# Fitting a minibinder to a Flavobacterium Knr4/Smi1-like protein

A phenylalanine sits on a loop of the target, a Knr4/Smi1-like domain-containing protein from Flavobacterium, with acidic and basic side chains nearby. A helical minibinder of 68 residues is modelled against this site. All structures and binding effects here come from computation, not experiment.

Target sequence: MLISGFDNRDVEEYIKNIQNQYGFEFPIEYKTFLLKYNGGKTPETRFRINNISSDLKGFYGVAKADQFYNYSFHSNRFIDCLKDGFVPIGNNTFGDFILIGIGENNSGKIFFYYHDRPKLYIELTQNFIQFTEKCKCYKIGKIRSIEERIEDMKALGKESKITPEKLKGWQDEIDSYVNLKQTDLII

Starting binder: MEEEVERLLRGFSPRELRRMLRRVEHTPDPLLRFPYEPWEAFKKKGMTRAEMRKVFKKEVKRALRRLE

The two are predicted to dock like this:
């Protein structure tokens, strides 16, 4: 699978802090992933495992990870899963979780969690590496420029529909892609 | 409500929004799911699933028009 990892400075210190604060230890394969990538974005990524088919927006990180992919941002949704022996490690477009087991009987296993079906933990894979191997993704191609988009609208006789709001939306989309690395996830 | 839902949809790509629109149009009310933040907002308002579908569909269409 491909990933756009975050800045991985200070990750080891923050892993220790989370583990101490909540009284658990991350499984070694996942901890190795955090140290190397500190989470990351996974656009155009999907999986199908048994009866579960879902997209994956990305994996959470700590410290300098992007705001909406940071464990600090999601902490209010962590507590109930933690009590049941699970740590959220990422989400899909709907805000459903990918979880990793941290309890005696589920350690290292990967689960799916529908946000609207509380306490239903659906096993996906035996470990994090297996989960990443089942994720399918493709590299994002060239993103059309503002100028190209304007030219298309003119060609369709729709120049008058180019509003400041549309230009802003186009720029925001372009900005969301321009910094994606999409490197092979190797752990 | 409509303004709040529109704001919550600004984080989605056009492809994600098109997929959501297809689900809204083709999924029966008992089976239709919503993203976490809209879902929590709808529940707080005590909305029926039919009301949720109507508002969500309108806002997804609006978001797509601004991006396409």
């Amino acid at each position: 699978m491909l990933i756009s990892g975050f800045d991985n400075r200070d990750v080891e210190e923050y892993i220790k802090n989370i583990q101490n604060q909540y009284g658990f230890e991350f499984p070694i394969e996942y901890k190795t992933f955090l140290l190397k990538y500190n989470g990351g974005k996974t656009p155009e990524t999907r999986f199908r495992i048994n009866n579960i088919s879902s997209d994956l927006k990305g994996f959470y990180g700590v410290a300098k990870a992007d705001q909406f992919y940071n464990y600090s941002f999601h902490s209010n949704r962590f507590i109930d899963c933690l009590k049941d022996g699970f740590v959220p490690i990422g989400n899909n477009t709907f805000g459903d979780f990918i979880l990793i087991g941290i309890g005696e009987n589920n350690s290292g296993k990967i689960f799916f969690y529908y946000h609207d079906r509380p306490k239903l933990y659906i096993e996906l894979t035996q470990n994090f590496i297996q989960f990443t191997e089942k994720c399918k993704c493709y590299k994002i191609g060239k993103i059309r420029s503002i100028e190209e988009r304007i030219e298309d609208m003119k060609a369709l006789g729709k120049e008058s529909k180019i509003t400041p709001e549309k230009l802003k939306g186009w720029q925001d989309e372009i900005d969301s892609y321009v910094n994606l690395k999409q490197t092979d996830l190797i752990i | 409500m409509e303004e709040e839902v529109e704001r919550l949809l600004r984080g989605f790509s056009p492809r994600e929004l098109r997929r959501m629109l297809r689900r809204v149009e083709h999924t029966p009310d008992p089976l239709l799911r919503f993203p976490y933040e809209p879902w929590e907002a709808f529940k707080k308002k005590g909305m029926t699933r039919a009301e949720m579908r109507k508002v969500f569909k309108k806002e997804v269409k609006r978001a797509l028009r601004r991006l396409e």

Every edit is to the binder, and each mutant is compared with its parent, the best design so far.

## 1. P38->V + R53->H

Binder P38 in helix 3 and R53 in helix 4 make no lasting target contact. Would you estimate that P38->V + R53->H strengthens, weakens or preserves binding?

Strengthens, by this estimate, and the mutant becomes the parent. Neither new residue engages the target, but binder R10 gains a salt bridge to target E165, and binder E16 no longer sits close to the like-charged target D55. The benefit seems indirect, and neither edit can claim it alone.

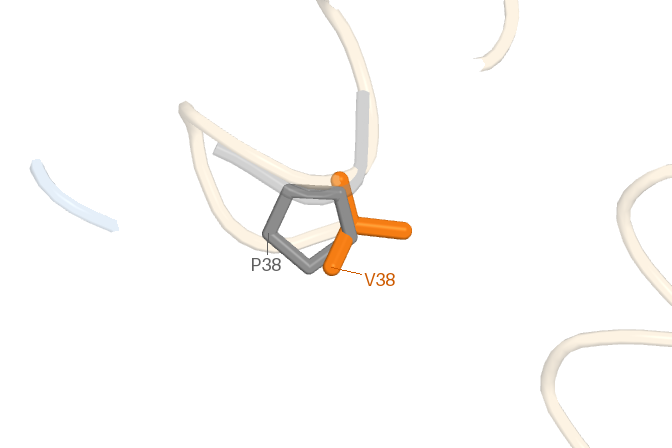
P38->V with the old side chain gray and the new one orange; target residues, blue in close-ups, are too distant to appear. In every panel, a dashed line is a polar contact in that particular model; the description keeps to bonds found in a majority of the models.

## 2. R15->Y + P35->S

Binder R15 in helix 2 forms a salt bridge with target E44, while loop residue P35 grazes target F94 and H115. What do you predict R15->Y + P35->S does to engagement?

Probably much weaker engagement, so the parent stays. The binder adopts a different pose, with Y15 lacking a steady partner and S35 bonding backbone to backbone with target T93. Losing proline's rigidity may let the loop rearrange, though either edit could be responsible.

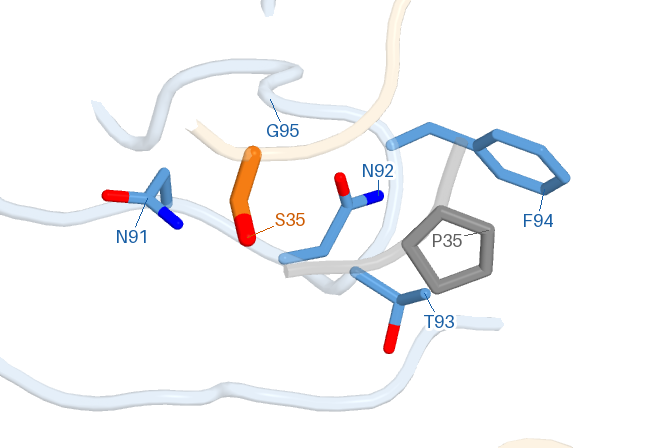
P35->S near target T93, F94 and G95, with the parent laid onto the new pose.

## 3. R15->N + W39->Q

Binder W39 in helix 3 rests against target H115 and D116, and binder R15 pairs with target E44. If we swap in R15->N + W39->Q, does the binder hold on any differently?

Yes, it is predicted to lose much of its hold, and both edits are dropped. No reliable bound arrangement emerges. Glutamine may be a poor substitute for tryptophan's broad ring, but its effect is not isolated.

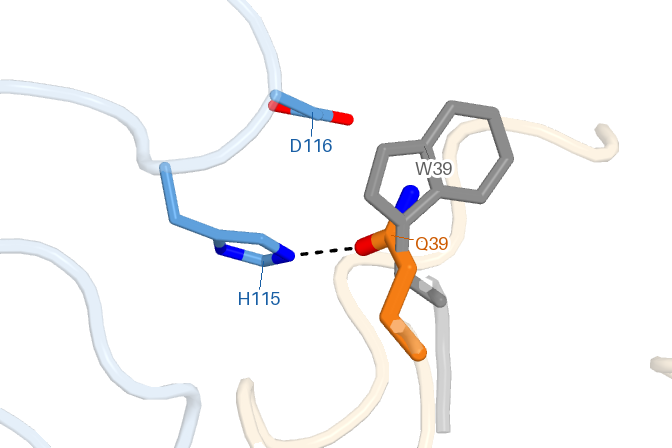
W39->Q beside target H115 and D116.

## 4. R65->D

Binder R65 in helix 4 only brushes target K166. Is R65->D neutral as far as binding goes?

No, it is predicted to be beneficial and is carried forward. D65 makes a backbone hydrogen bond to target K166, although the R10 bridge and E16 relief seen in the first mutant both disappear. An acid plausibly suits the neighbourhood of a lysine better than another positive charge does.

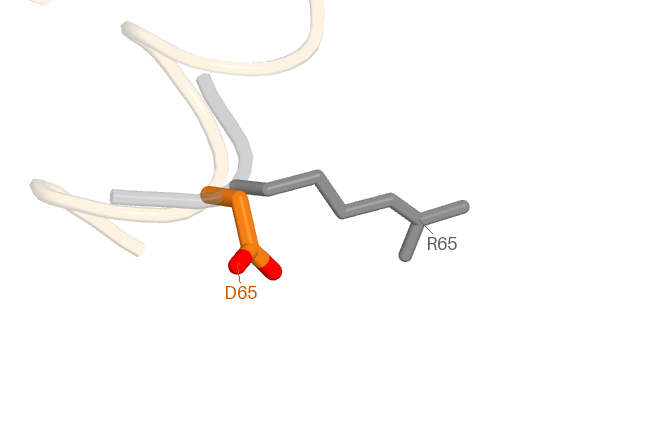
R65->D, with no target residue near enough to draw.

## 5. L67->A + E68->L

At the binder's tail, L67 lies against target G169 and makes a backbone hydrogen bond to W170, while binder E68 makes one to target K166. Does L67->A + E68->L improve or worsen binding?

Neither; it looks neutral in the prediction, and the parent stays. Both new residues skim target K166 and W170, with L68 also reaching target M153. Binder R66 gains a backbone bond to target K166 and binder R10 regains its salt bridge, perhaps offsetting the losses.

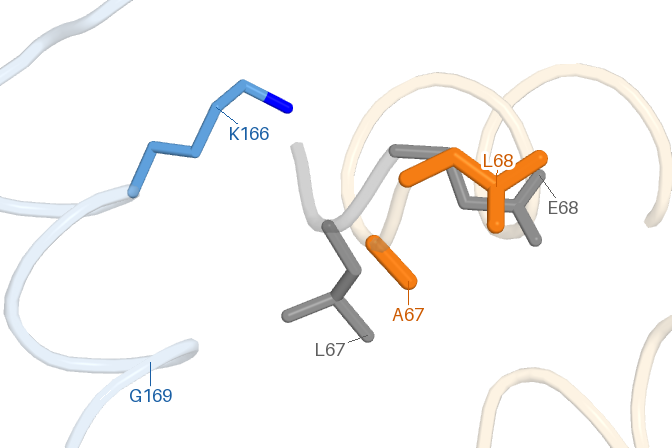
L67->A + E68->L beside target K166 and G169.

## 6. R15->Q + R33->N

Binder loop residue R33 forms salt bridges with target D96 and D116 and leans on Y114; binder R15 pairs with target E44. By your best estimate, does R15->Q + R33->N strengthen, weaken or preserve binding?

Weakens it greatly, by this estimate, so the mutant is discarded. It cannot be placed on the target with confidence. Two shorter, neutral amides cannot supply those three salt bridges, a likely cause, although this pair cannot show which arginine matters more.

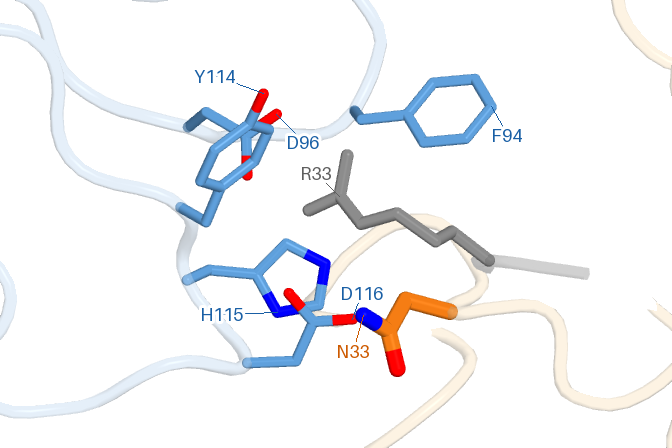
R33->N laid onto the parent's pose, near target D96, Y114 and D116.

## 7. M20->L

Binder M20 in helix 2 lightly touches target T93 and F94. What consequence would you predict for M20->L?

Probably weaker engagement, and methionine stays. L20 sits more snugly against both residues, binder R15 reaches target Y177, and binder R10 bridges to target E165. However, binder E16 loses its hydrogen bond to target T93. Branched leucine may disturb its neighbours, but the contacts do not clearly explain the decline.

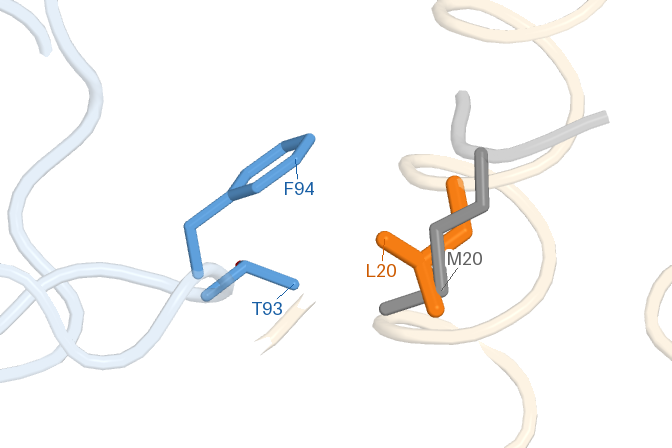
M20->L beside target T93 and F94.

## 8. R33->V

Binder R33 reaches from its loop to target D96, D116 and Y114. With R33->V alone, does the binder hold on any differently?

Yes, its predicted hold is far poorer, and arginine stays. No dependable pose is found. This single edit shows that R33 matters in the model, probably because its long, positive side chain can satisfy two aspartates at once, which valine cannot.

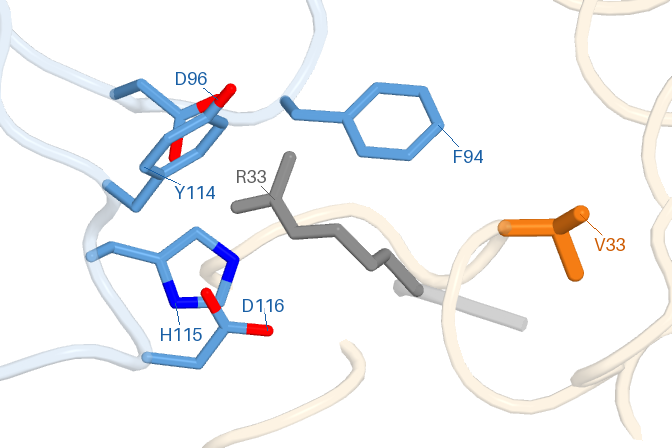
R33->V laid onto the parent's pose, near target D96, Y114 and D116.

## 9. R23->H

Binder R23 in helix 2 lies against target F94, close to target R46. Is R23->H a neutral change?

No, it is computed to be beneficial, giving a new parent. H23 keeps the F94 contact and, being mostly uncharged, probably eases repulsion from target R46. Binder R10, E16 and R19 gain contacts with target E165, K57 and D55, respectively, and binder E16 no longer crowds the charge of target D55. In exchange, target T93 loses its packing with binder F12 and its hydrogen bond with binder E16.

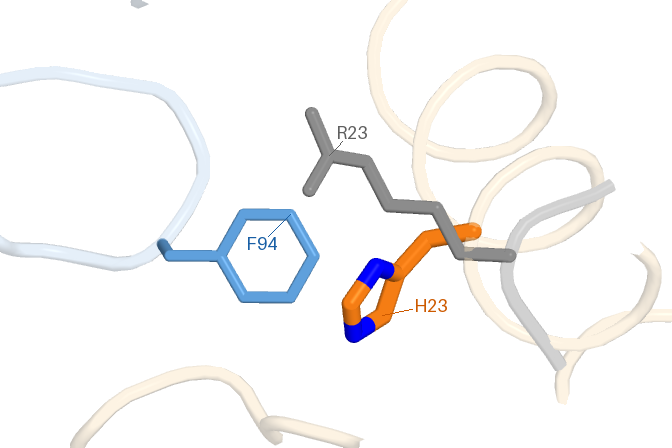
R23->H beside target F94.

## 10. E6->Y + R15->V

Binder E6 in helix 1 has no steady partner, while R15 now bridges to target E44 and hydrogen-bonds to Y177. Can you tell whether E6->Y + R15->V improves or worsens binding?

Neither; predicted binding is about the same, and the parent stays. Y6 grazes target E165, and V15 just reaches target E44 and Y177. Either the arginine's bonds add little, or the tyrosine compensates.

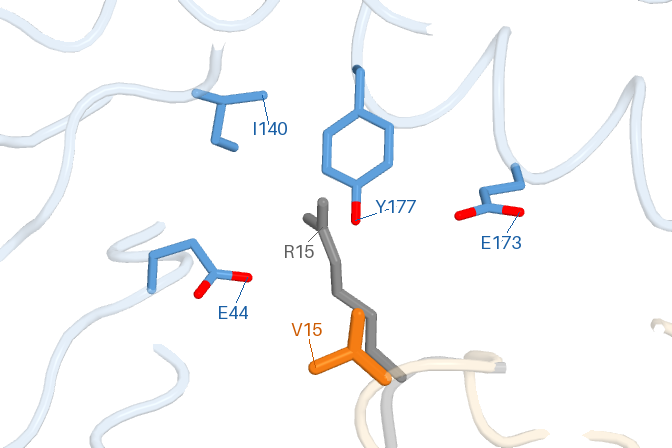
R15->V among target E44, I140, E173 and Y177.

## 11. R19->D + F34->L

Binder R19 in helix 2 forms a salt bridge with target D55 and a hydrogen bond with T93. Binder loop residue F34 makes a backbone hydrogen bond to target H115. Does R19->D + F34->L strengthen, weaken or preserve binding?

Weakens, by this estimate, so neither edit is kept. L34 retains the backbone bond, whereas D19 loses both partners and merely brushes target R46. The charge reversal near target D55 is the likelier cause, though losing the phenyl ring may contribute.

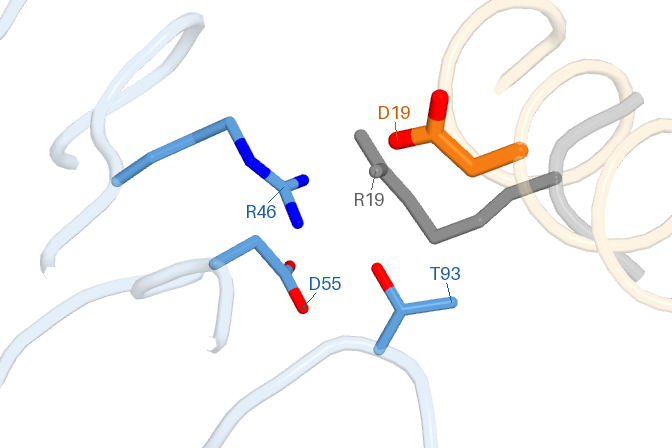
R19->D among target R46, D55 and T93.

## 12. M20->L

In the parent carrying H23, binder M20 rests on target T93. What do you predict for M20->L in this setting?

Probably no change in engagement, and the parent stays. L20 contacts target T93 and F94, and binder F12 settles back onto T93. The hydrogen bond from binder E16 that this edit cost earlier is already absent, which may be why leucine is now tolerated.

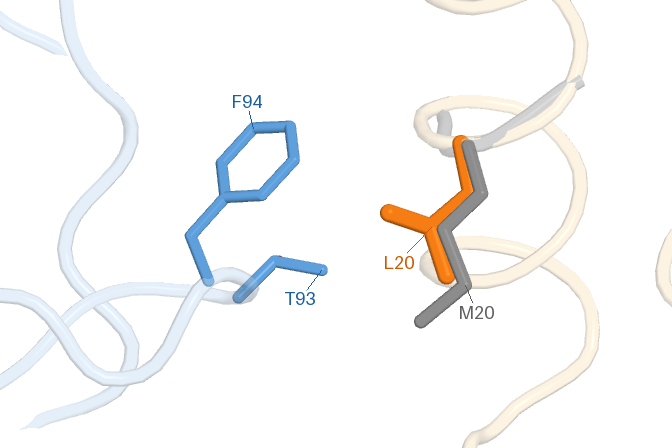
M20->L next to target T93 and F94.

## 13. R15->V

Binder R15 still bonds with target E44 and Y177. If we swap in R15->V by itself, does the hold differ?

Not really; the modelled hold is much as before, and the edit is not adopted. V15 makes only faint contact with those residues. No compensating tyrosine is needed, perhaps because the arginine's bonds gain little over its interactions with water.

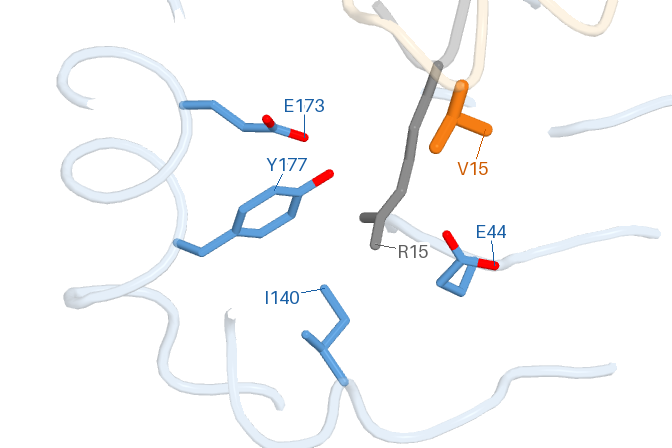
R15->V near target E44 and Y177.

## 14. R15->E + L67->N

Binder R15 meets target E44 and Y177, and binder L67 meets target G169 and W170. Is R15->E + L67->N neutral for binding?

Yes, neutral as computed, so the parent stays. E15 hydrogen-bonds to the backbone of target E44 despite their like charges, and N67 keeps the backbone bond to target W170. Binder R19 loses its hydrogen bond to target T93. Both edited positions seem permissive, suggesting that the earlier large losses involving R15 owe more to the accompanying edits, though the parents differ.

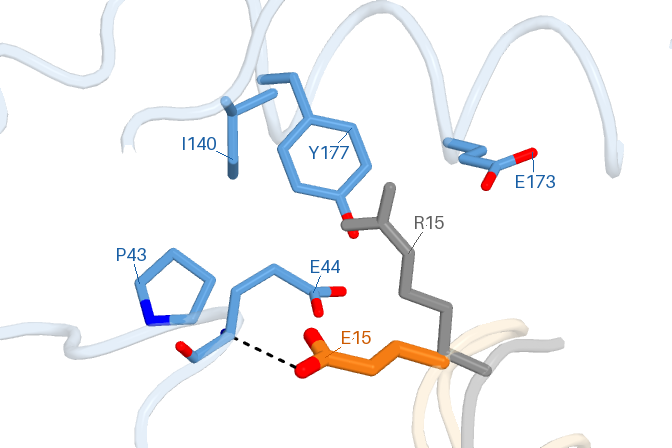
R15->E near target P43, E44 and Y177.

## 15. P35->L + Y36->H

Binder P35 sits against target F94. Its neighbour Y36, in helix 3, contacts target R77 and H115 and bonds backbone to backbone with F94. Does P35->L + Y36->H improve or worsen binding?

Worsens it sharply, by prediction, and the mutant is set aside. No convincing complex emerges. Proline may shape the backbone for that bond while tyrosine supplies packing, but their contributions are not separated.

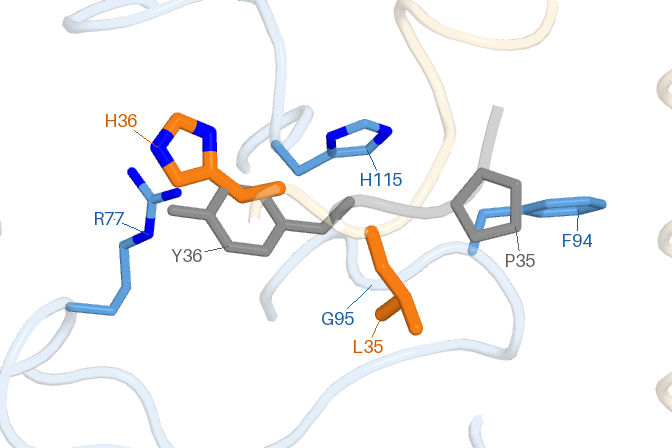
P35->L + Y36->H among target R77, F94, G95 and H115.

## 16. F12->H

Binder loop residue F12 only skims target T93. Would you expect F12->H to strengthen, weaken or preserve binding?

Preserves it, by this estimate, and the parent stays. H12 touches target T93 just as lightly, so the type of ring probably matters little here.

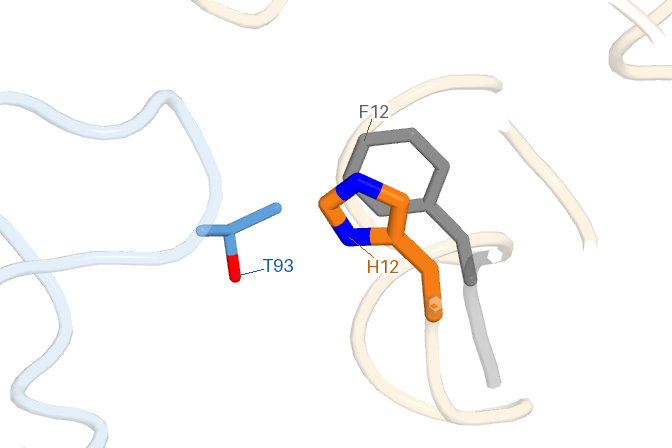
F12->H beside target T93.

## What the target asks of a binder

The best design is mutant 9, carrying P38->V + R53->H + R65->D + R23->H, and it is predicted to bind far better than the start.

Final binder: MEEEVERLLRGFSPRELRRMLRHVEHTPDPLLRFPYEVWEAFKKKGMTRAEMHKVFKKEVKRALDRLE

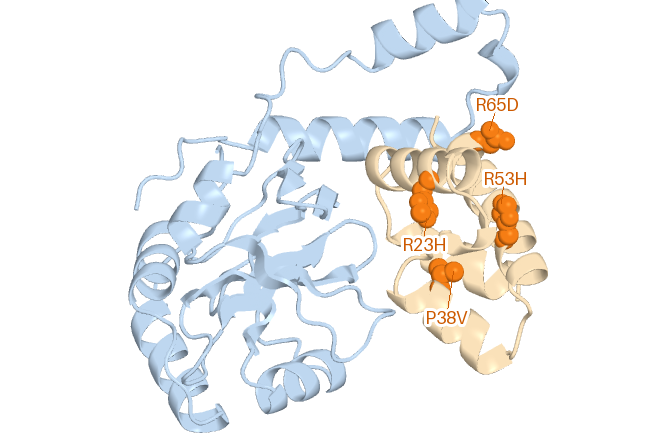
The final complex, with the target pale blue, the binder pale orange and side chains that differ from the start as orange spheres.

The predictions favor a binder anchored around target F94, D96, H115 and D116. The clearest requirement is arginine at binder position 33, spanning both aspartates. A rigid P35 and aromatic Y36 and W39 also appear important, as does a positive R19 facing target D55, although that evidence comes from paired edits.

They also favor histidine over arginine at binder position 23, near target R46, and aspartate over arginine at binder position 65, near target K166. Binder V38 and H53 help as a pair without steady target contact. Binder positions 6, 12, 15, 67 and 68 tolerate change, while leucine at 20 is at best no better than methionine. By these predictions, avoid stripping the anchoring side chains between binder positions 33 and 39, and avoid placing positive charges beside target R46 and K166.